Biochemist: A tryptophan on a target strand marks this site, on the DUF6881 domain-containing protein of Melghirimyces algeriensis.

Target: MRYILCHWIQEDLDEPVKIYSEVDEEGHELRKVEVYRDGTADYATQEVAVGQAGLALILFPSIEEINMDSETVAEEISPAEFKNIWKKYVG

Starting nanobody: QVQLVESGGGLVQAGGSLRLSCAVSGRDVSQLAMGWFRQAPGKEREFVAGISSRRGSTYVADSAKGRFTISRDNAKNSVYLQMDSLKPEDTALYYCAAGGFYDTPFLKLKGAYEYWGQGTQVTVSS

A model of the two together, with the target as the first chain:
């Protein structure tokens, strides 16, 4: 299981600025939290999608692929960090 | 199964305009992130423009900013690329691509798209 934080560097769009993803070893996104500039968040699981969030329908891109774009910066995060984000925004 | 069919390519003089169309079948276009890519001979396929599935936010590559506009028509289940002020450097095979509820920051990544059309040729003469 891998946990990824993608920062989306943009200023004028009402889109998420941080995207937290739980990704299995085969590349399937299992849980996601999308955090907006105003501090609100949407989330998704395999069973539930809240707000504008939805799980990727294809295998999750590599951190290297994401970082090829100057508007996105991705890093791997700890399971504990993802757990804290999930608890904060989802429960 | 999602299928994408591009049309609207052709020969045009520099400074001219073309409108590319991408007809989508098999799924509602409103549920898909859509992108336009292009490939010139001997080059890798590159992002041109994209539109997100959820909010319909649009993104245009720096090389096309101010000249190209992507739009979506849900009633016709189609996506369009309006190309204005065309340059010889825009000559390429243009592909439509689709990926479901995929995240909007990944619209520029060719690997984020599951479905691809056959391409339509755009040739800009000097």
């Amino acid at each position: 299981m891998r946990y990824i934080l993608c920062h989306w560097i943009q200023e004028d769009l009402d889109e998420p600025v941080k995207i937290y993803s739980e990704v299995d070893e085969e590349g399937h996104e299992l849980r996601k939290v999308e955090v907006y500039r105003d501090g609100t968040a949407d989330y998704a699981t395999q069973e539930v999608a809240v707000g504008q969030a939805g799980l990727a329908l294809i295998l999750f891109p590599s951190i290297e692929e994401i970082n090829m774009d100057s508007e996105t910066v991705a890093e791997e995060i700890s399971p504990a960090e993802f757990k804290n984000i999930w608890k904060k925004y989802v429960g | 199964q999602v299928q994408l069919v591009e049309s609207g390519g052709g020969l045009v003089q520099a400074g001219g305009s073309l409108r590319l169309s991408c007809a989508v079948s098999g799924r509602d276009v409103s549920q898909l992130a859509m992108g336009w890519f292009r490939q010139a001979p001997g080059k890798e396929r590159e992002f041109v423009a994209g539109i997100s599935s959820r909010r319909g936010s649009t993104y245009v590559a720096d090389s096309a900013k101010g000249r190209f506009t992507i739009s979506r028509d849900n009633a016709k289940n189609s996506v369009y690329l309006q190309m204005d002020s065309l340059k010889p450097e825009d000559t390429a095979l243009y592909y439509c691509a689709a990926g479901g509820f995929y995240d909007t920051p990944f619209l520029k990544l060719k690997g984020a798209y599951e479905y691809w059309g056959q391409g339509t040729q755009v040739t800009v003469s000097s």

Structural biologist: That is Trp8, numbering each chain sequentially. Every structure and outcome here is predicted; none is measured. Mutations are in the nanobody, and the residues they contact are the target's.

Biochemist: The first round is Y102I+P105M+L109I, in CDR3. Tyr102 touches Ile58; Pro105 meets Trp8, Ile19 and Thr72; Leu109 meets Pro61, Glu65 and Ile66. Keep, gain or lose binding?

Structural biologist: A predicted gain, so all three carry forward. Ile102 has no steady partner, while Met105 and Ile109 keep their predecessors' partners. They may fit these largely nonpolar surfaces better, but none is tested alone.

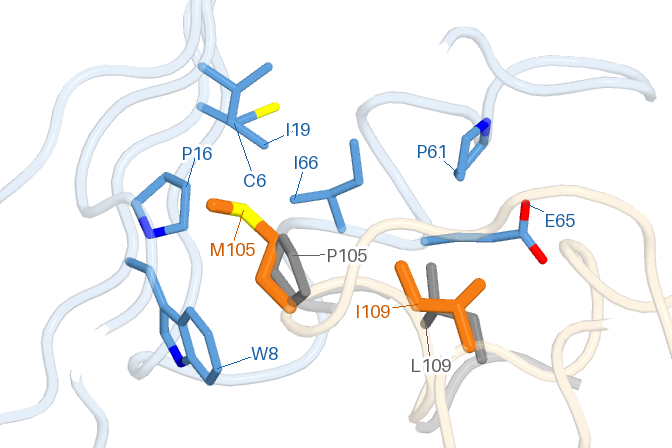
P105M+L109I near target Trp8, Ile19 and Ile66, with old side chains gray, new ones orange and target residues blue. In every panel, a dashed line is a polar contact in that particular model; the discussion ignores those that don't recur across predictions.

Biochemist: Imagine F101L+T104A+F106Y, also in CDR3. Phe101 covers Gly54 through Leu57, Thr104 touches Trp8 and hydrogen-bonds to Glu15, and Phe106 nestles among Cys6, Phe60, Pro61 and Ile66. How does affinity compare?

Structural biologist: Comparable, by prediction, so they are set aside. Leu101 touches Ala56 and Pro61, Ala104 loses the hydrogen bond, and Tyr106 meets Cys6 and Ile19. A new backbone hydrogen bond to Leu57 may compensate.

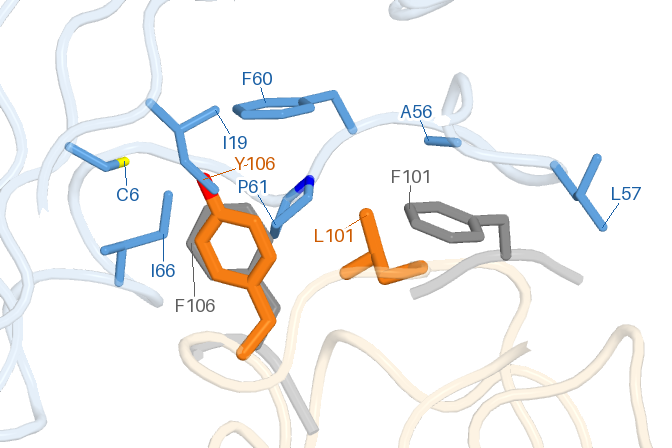
F101L+F106Y near target Cys6, Ala56 and Pro61.

Biochemist: Would R55K+D103W+F106L be a step backward? CDR2's Arg55 pairs with Glu15; Asp103 pairs with Lys32, close to Glu29 and Glu34; Phe106 occupies its hydrophobic patch.

Structural biologist: Yes, predicted binding worsens greatly. No reliable pose emerges. Losing the Lys32 salt bridge or the aromatic ring could each matter.

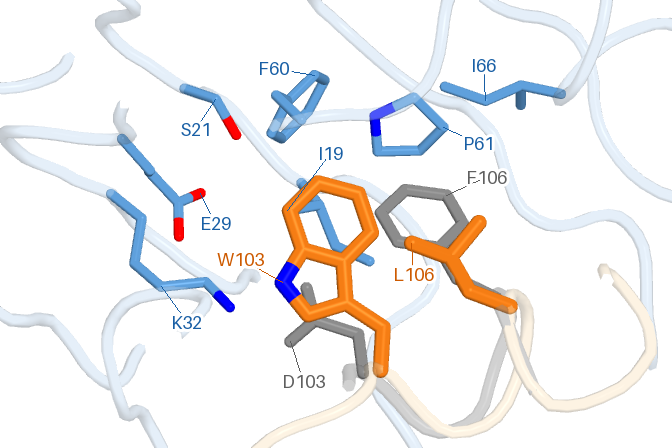
D103W+F106L near target Lys32, Phe60 and Ile66.

Biochemist: Classify R54F+G100H+M105A. Arg54 in CDR2 grazes Ala53 and Gly54, Gly100 grazes Leu57, and Met105 lies against Trp8, Ile19 and Thr72.

Structural biologist: Affinity-reducing, as modelled, with an uncertain pose. Alanine may leave a gap beside Trp8, though the blame cannot be apportioned.

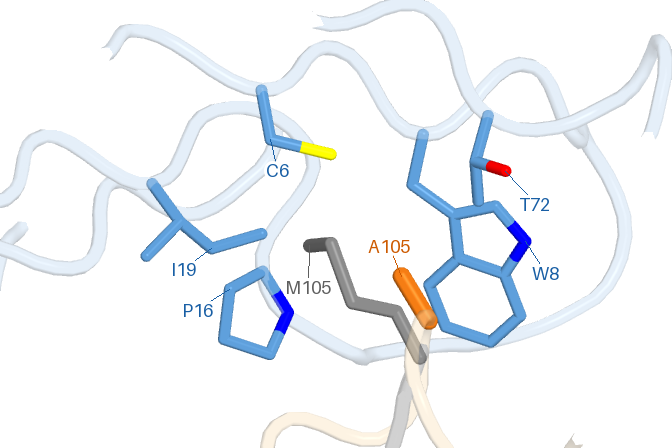
M105A near target Trp8, Ile19 and Thr72.

Biochemist: Does G100D+F101M+K108Q keep, gain or lose binding? Gly100 and Phe101 face the Leu57 loop; Lys108 pairs with Asp69 and hydrogen-bonds to Thr72.

Structural biologist: It likely loses binding. Neutral glutamine cannot form that salt bridge, but without a dependable pose the cause stays open.

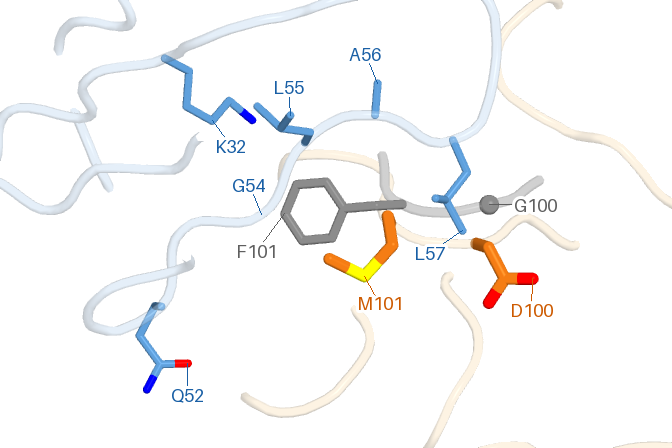
G100D+F101M near target Gly54 through Leu57.

Biochemist: Picture F101S+M105P+G111S. Phe101 covers that loop, Met105 touches Trp8, and Gly111's backbone hydrogen-bonds to Glu65. What happens to affinity?

Structural biologist: It is computed to fall, and the placement is uncertain. Less nonpolar surface at 101 and 105 may contribute.

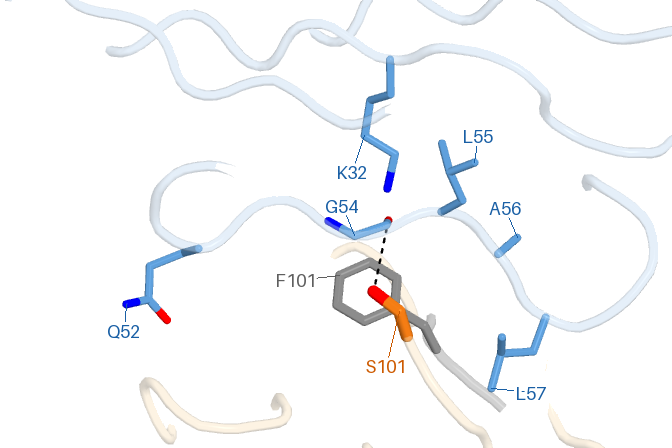
F101S near target Leu55, Ala56 and Leu57.

Biochemist: Is G100R alone a step backward? The glycine only brushes Leu57.

Structural biologist: Yes, modelled binding worsens. Arginine rests on Leu57, but Phe101 loses target Gly54 and Gly111 loses its bond to Glu65. The bulk perhaps displaces CDR3.

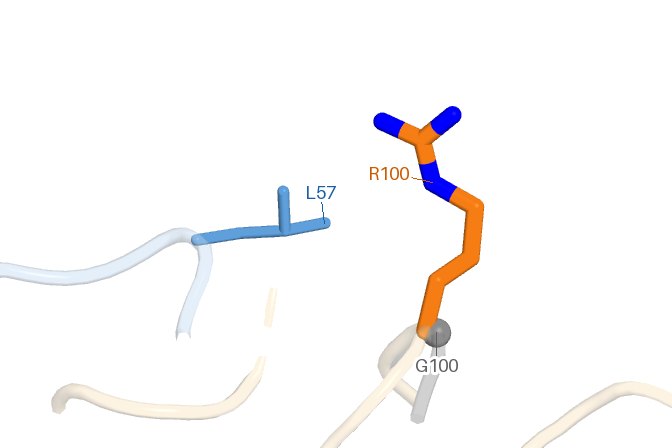
G100R beside target Leu57, with the old binder laid onto the new pose.

Biochemist: How would you classify T58I+M105L+K108L? CDR2's Thr58 skims Leu13, Met105 touches Trp8 and Ile19, and Lys108 engages Asp69 and Thr72.

Structural biologist: Strongly affinity-reducing, by prediction, with no trustworthy pose. Leucine cannot supply lysine's polar bonds, and its branching might fit poorly at 105.

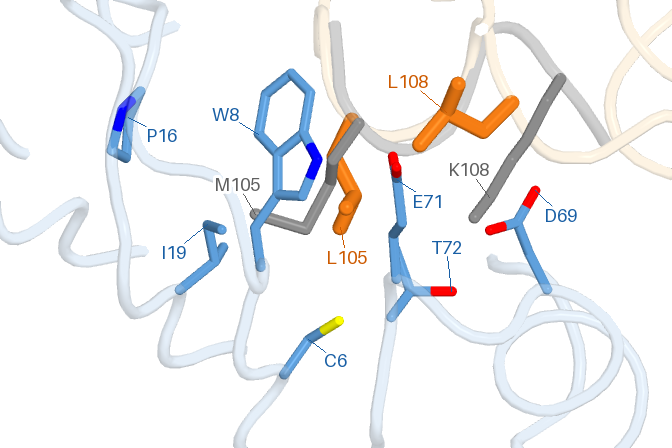
M105L+K108L near target Trp8, Asp69 and Thr72.

Biochemist: What is expected of R54S+F101G+I109N? Arg54 grazes Ala53, Phe101 covers the Leu57 loop, and Ile109 meets Pro61, Glu65 and Ile66.

Structural biologist: A large expected loss of binding. The complex cannot be placed reliably; removing two hydrophobic side chains together is a plausible cause.

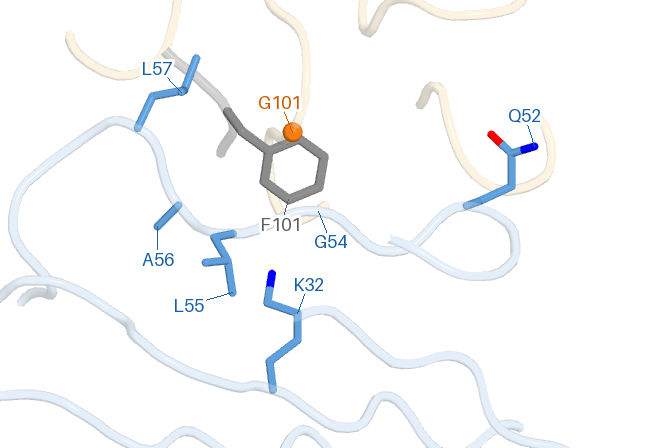
F101G near target Gly54 through Leu57.

Biochemist: Suppose we take Y59V+F101E+K108P. CDR2's Tyr59 touches Trp8 and hydrogen-bonds to Glu71, Phe101 covers its loop, and Lys108 pairs with Asp69. How does affinity compare?

Structural biologist: Roughly unchanged in the prediction, so they are not adopted. Val59 still touches Trp8, Glu101 bonds backbone to backbone with Leu57, and Pro108 hardly reaches Asp69. Framework Lys65 gains a salt bridge to Glu71, perhaps compensating. Neither Phe101 nor Lys108 appears indispensable.

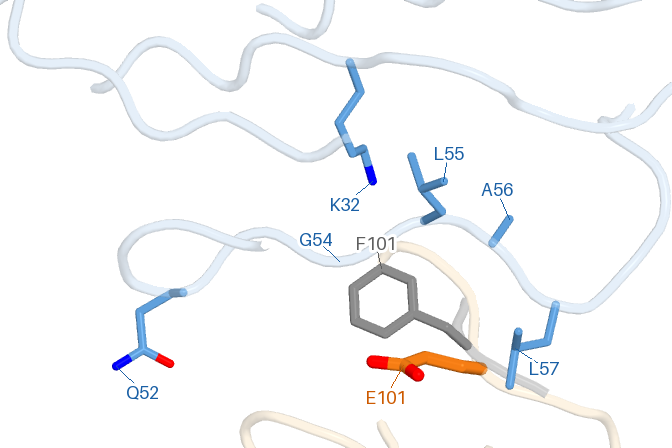
F101E near target Ala56 and Leu57.

Biochemist: Would I109R set us back? The isoleucine sits against Pro61, Glu65 and Ile66.

Structural biologist: Yes, predicted binding weakens. Arginine keeps Pro61 and pairs with Glu65 but loses Ile66, while Phe106 loses Cys6. Hydrophobic fit seems worth more here than a salt bridge.

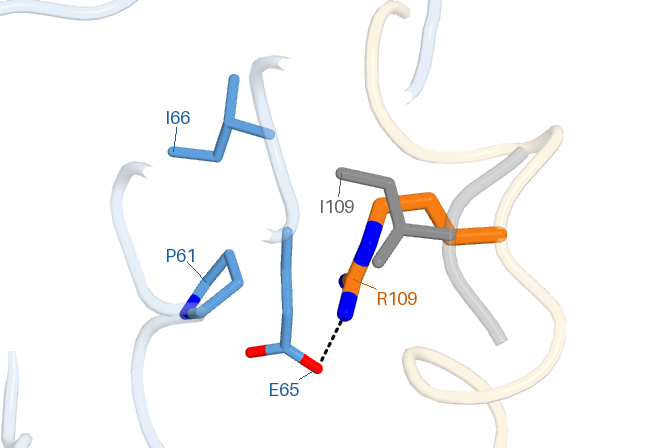
I109R near target Pro61, Glu65 and Ile66.

Biochemist: Classify F106Y+K108E+Y113F. Phe106 contacts Phe60 and Ile66, Lys108 pairs with Asp69, and Tyr113 brushes Ile58.

Structural biologist: Sharply affinity-reducing, as computed, and the pose is doubtful. Tyr106 was tolerated in another combination, so I suspect Glu108 repels target Asp69 and Glu71.

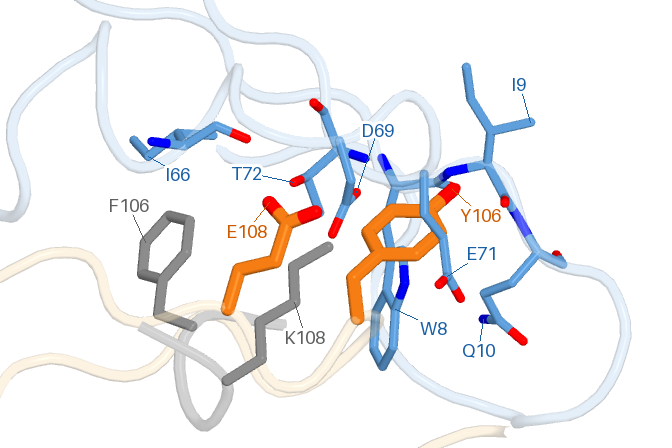
F106Y+K108E near target Ile66, Asp69 and Glu71, with the variant laid onto the earlier design's pose.

Biochemist: Does S52N keep, gain or lose binding? This CDR2 serine has no steady target contact.

Structural biologist: A large predicted gain, making this the best design so far. Asparagine has no steady partner either. Elsewhere, Phe101 gains a backbone bond to Leu57, Ile102 reaches Ile58 and Tyr59 leans on Glu71, while two hydrogen bonds to Glu15 and Glu65 go. It may shape the loops, but contacts do not explain the gain's size.

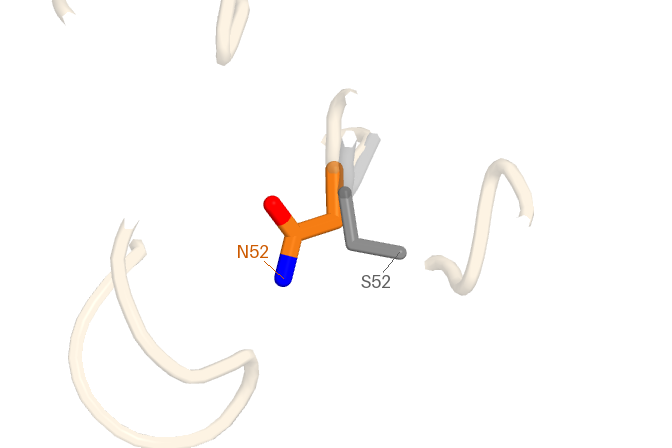
S52N, with no target residue close enough to be drawn.

Biochemist: Imagine adding F101N. The ring now touches Gly54, Leu55 and Leu57. How does affinity compare?

Structural biologist: Lower, by prediction. Asparagine keeps Leu57 and hydrogen-bonds to Leu55's backbone, but covers less of the loop. That may be the cost, although glutamate was tolerated alongside other mutations.

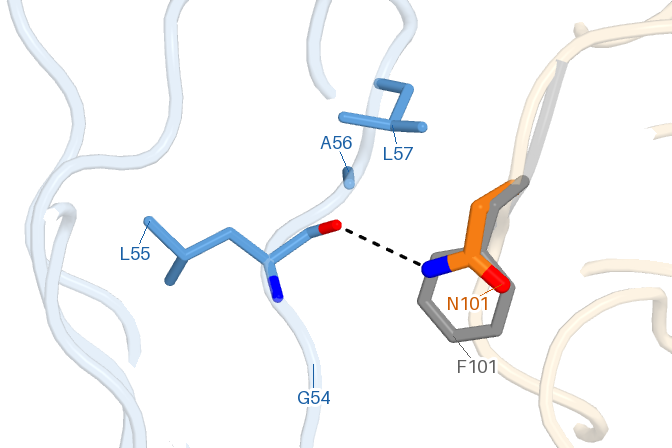
F101N near target Gly54, Leu55 and Leu57.

Biochemist: Would S57T be a step backward? This CDR2 serine hydrogen-bonds to Glu15.

Structural biologist: No, a predicted step forward, and it is kept. Threonine preserves the bond and nestles against Leu13 and Glu15, probably thanks to its extra methyl. Thr104 also regains its bond to Glu15.

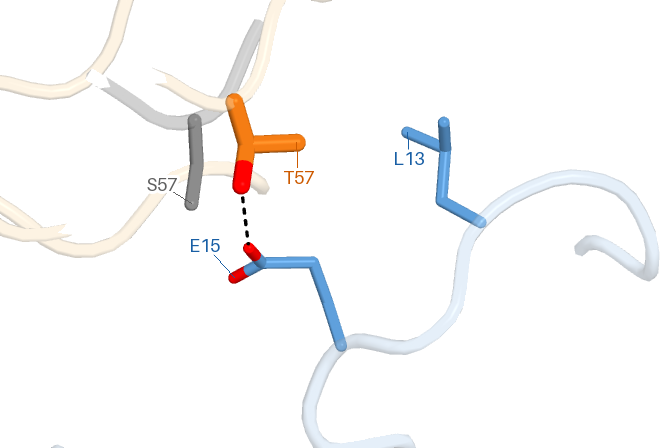
S57T near target Leu13 and Glu15.

Biochemist: Classify G99A. This CDR3 glycine has no steady partner.

Structural biologist: Strongly affinity-reducing, as modelled. Alanine just grazes Ile58, and the contacts do not explain the drop. The loop may need glycine's backbone freedom.

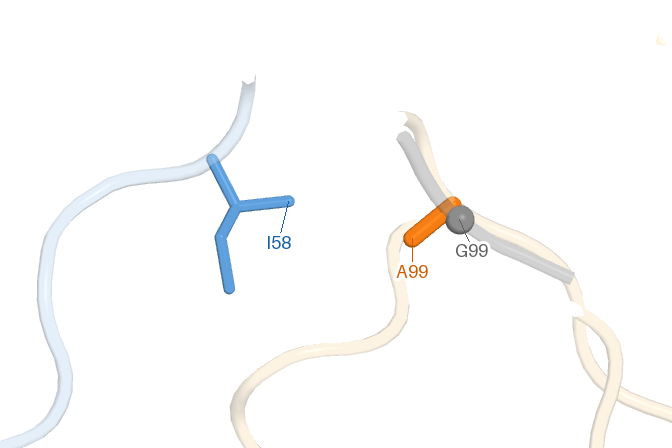
G99A beside target Ile58.

Biochemist: Which design is best overall?

Structural biologist: The one with S52N+S57T+Y102I+P105M+L109I, predicted to bind far better than the start, with a confidently modelled interface.

Final nanobody: QVQLVESGGGLVQAGGSLRLSCAVSGRDVSQLAMGWFRQAPGKEREFVAGINSRRGTTYVADSAKGRFTISRDNAKNSVYLQMDSLKPEDTALYYCAAGGFIDTMFLKIKGAYEYWGQGTQVTVSS

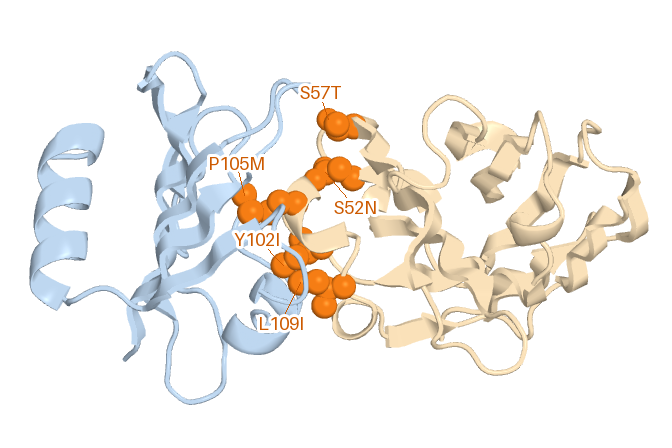
The whole final complex, target pale blue and binder pale orange, with side chains that differ from the start as orange spheres.

Biochemist: What does this target want from a binder?

Structural biologist: The predictions favor a hydrophobic CDR3 core: Met105 against target Trp8 and Ile19, an aromatic ring at 106, and Ile109 against Pro61 and Ile66, with Phe101 along the Leu57 loop. Around it, binder Asp103 pairs with target Lys32, Lys108 with Asp69, and Arg55 with Glu15, though none is tested alone. In CDR2 they favor Asn52, and threonine's hydroxyl and methyl at 57. They argue for keeping binder Gly99 and Gly100, and against arginine at 109, asparagine at 101 and, less certainly, negative charge at 108.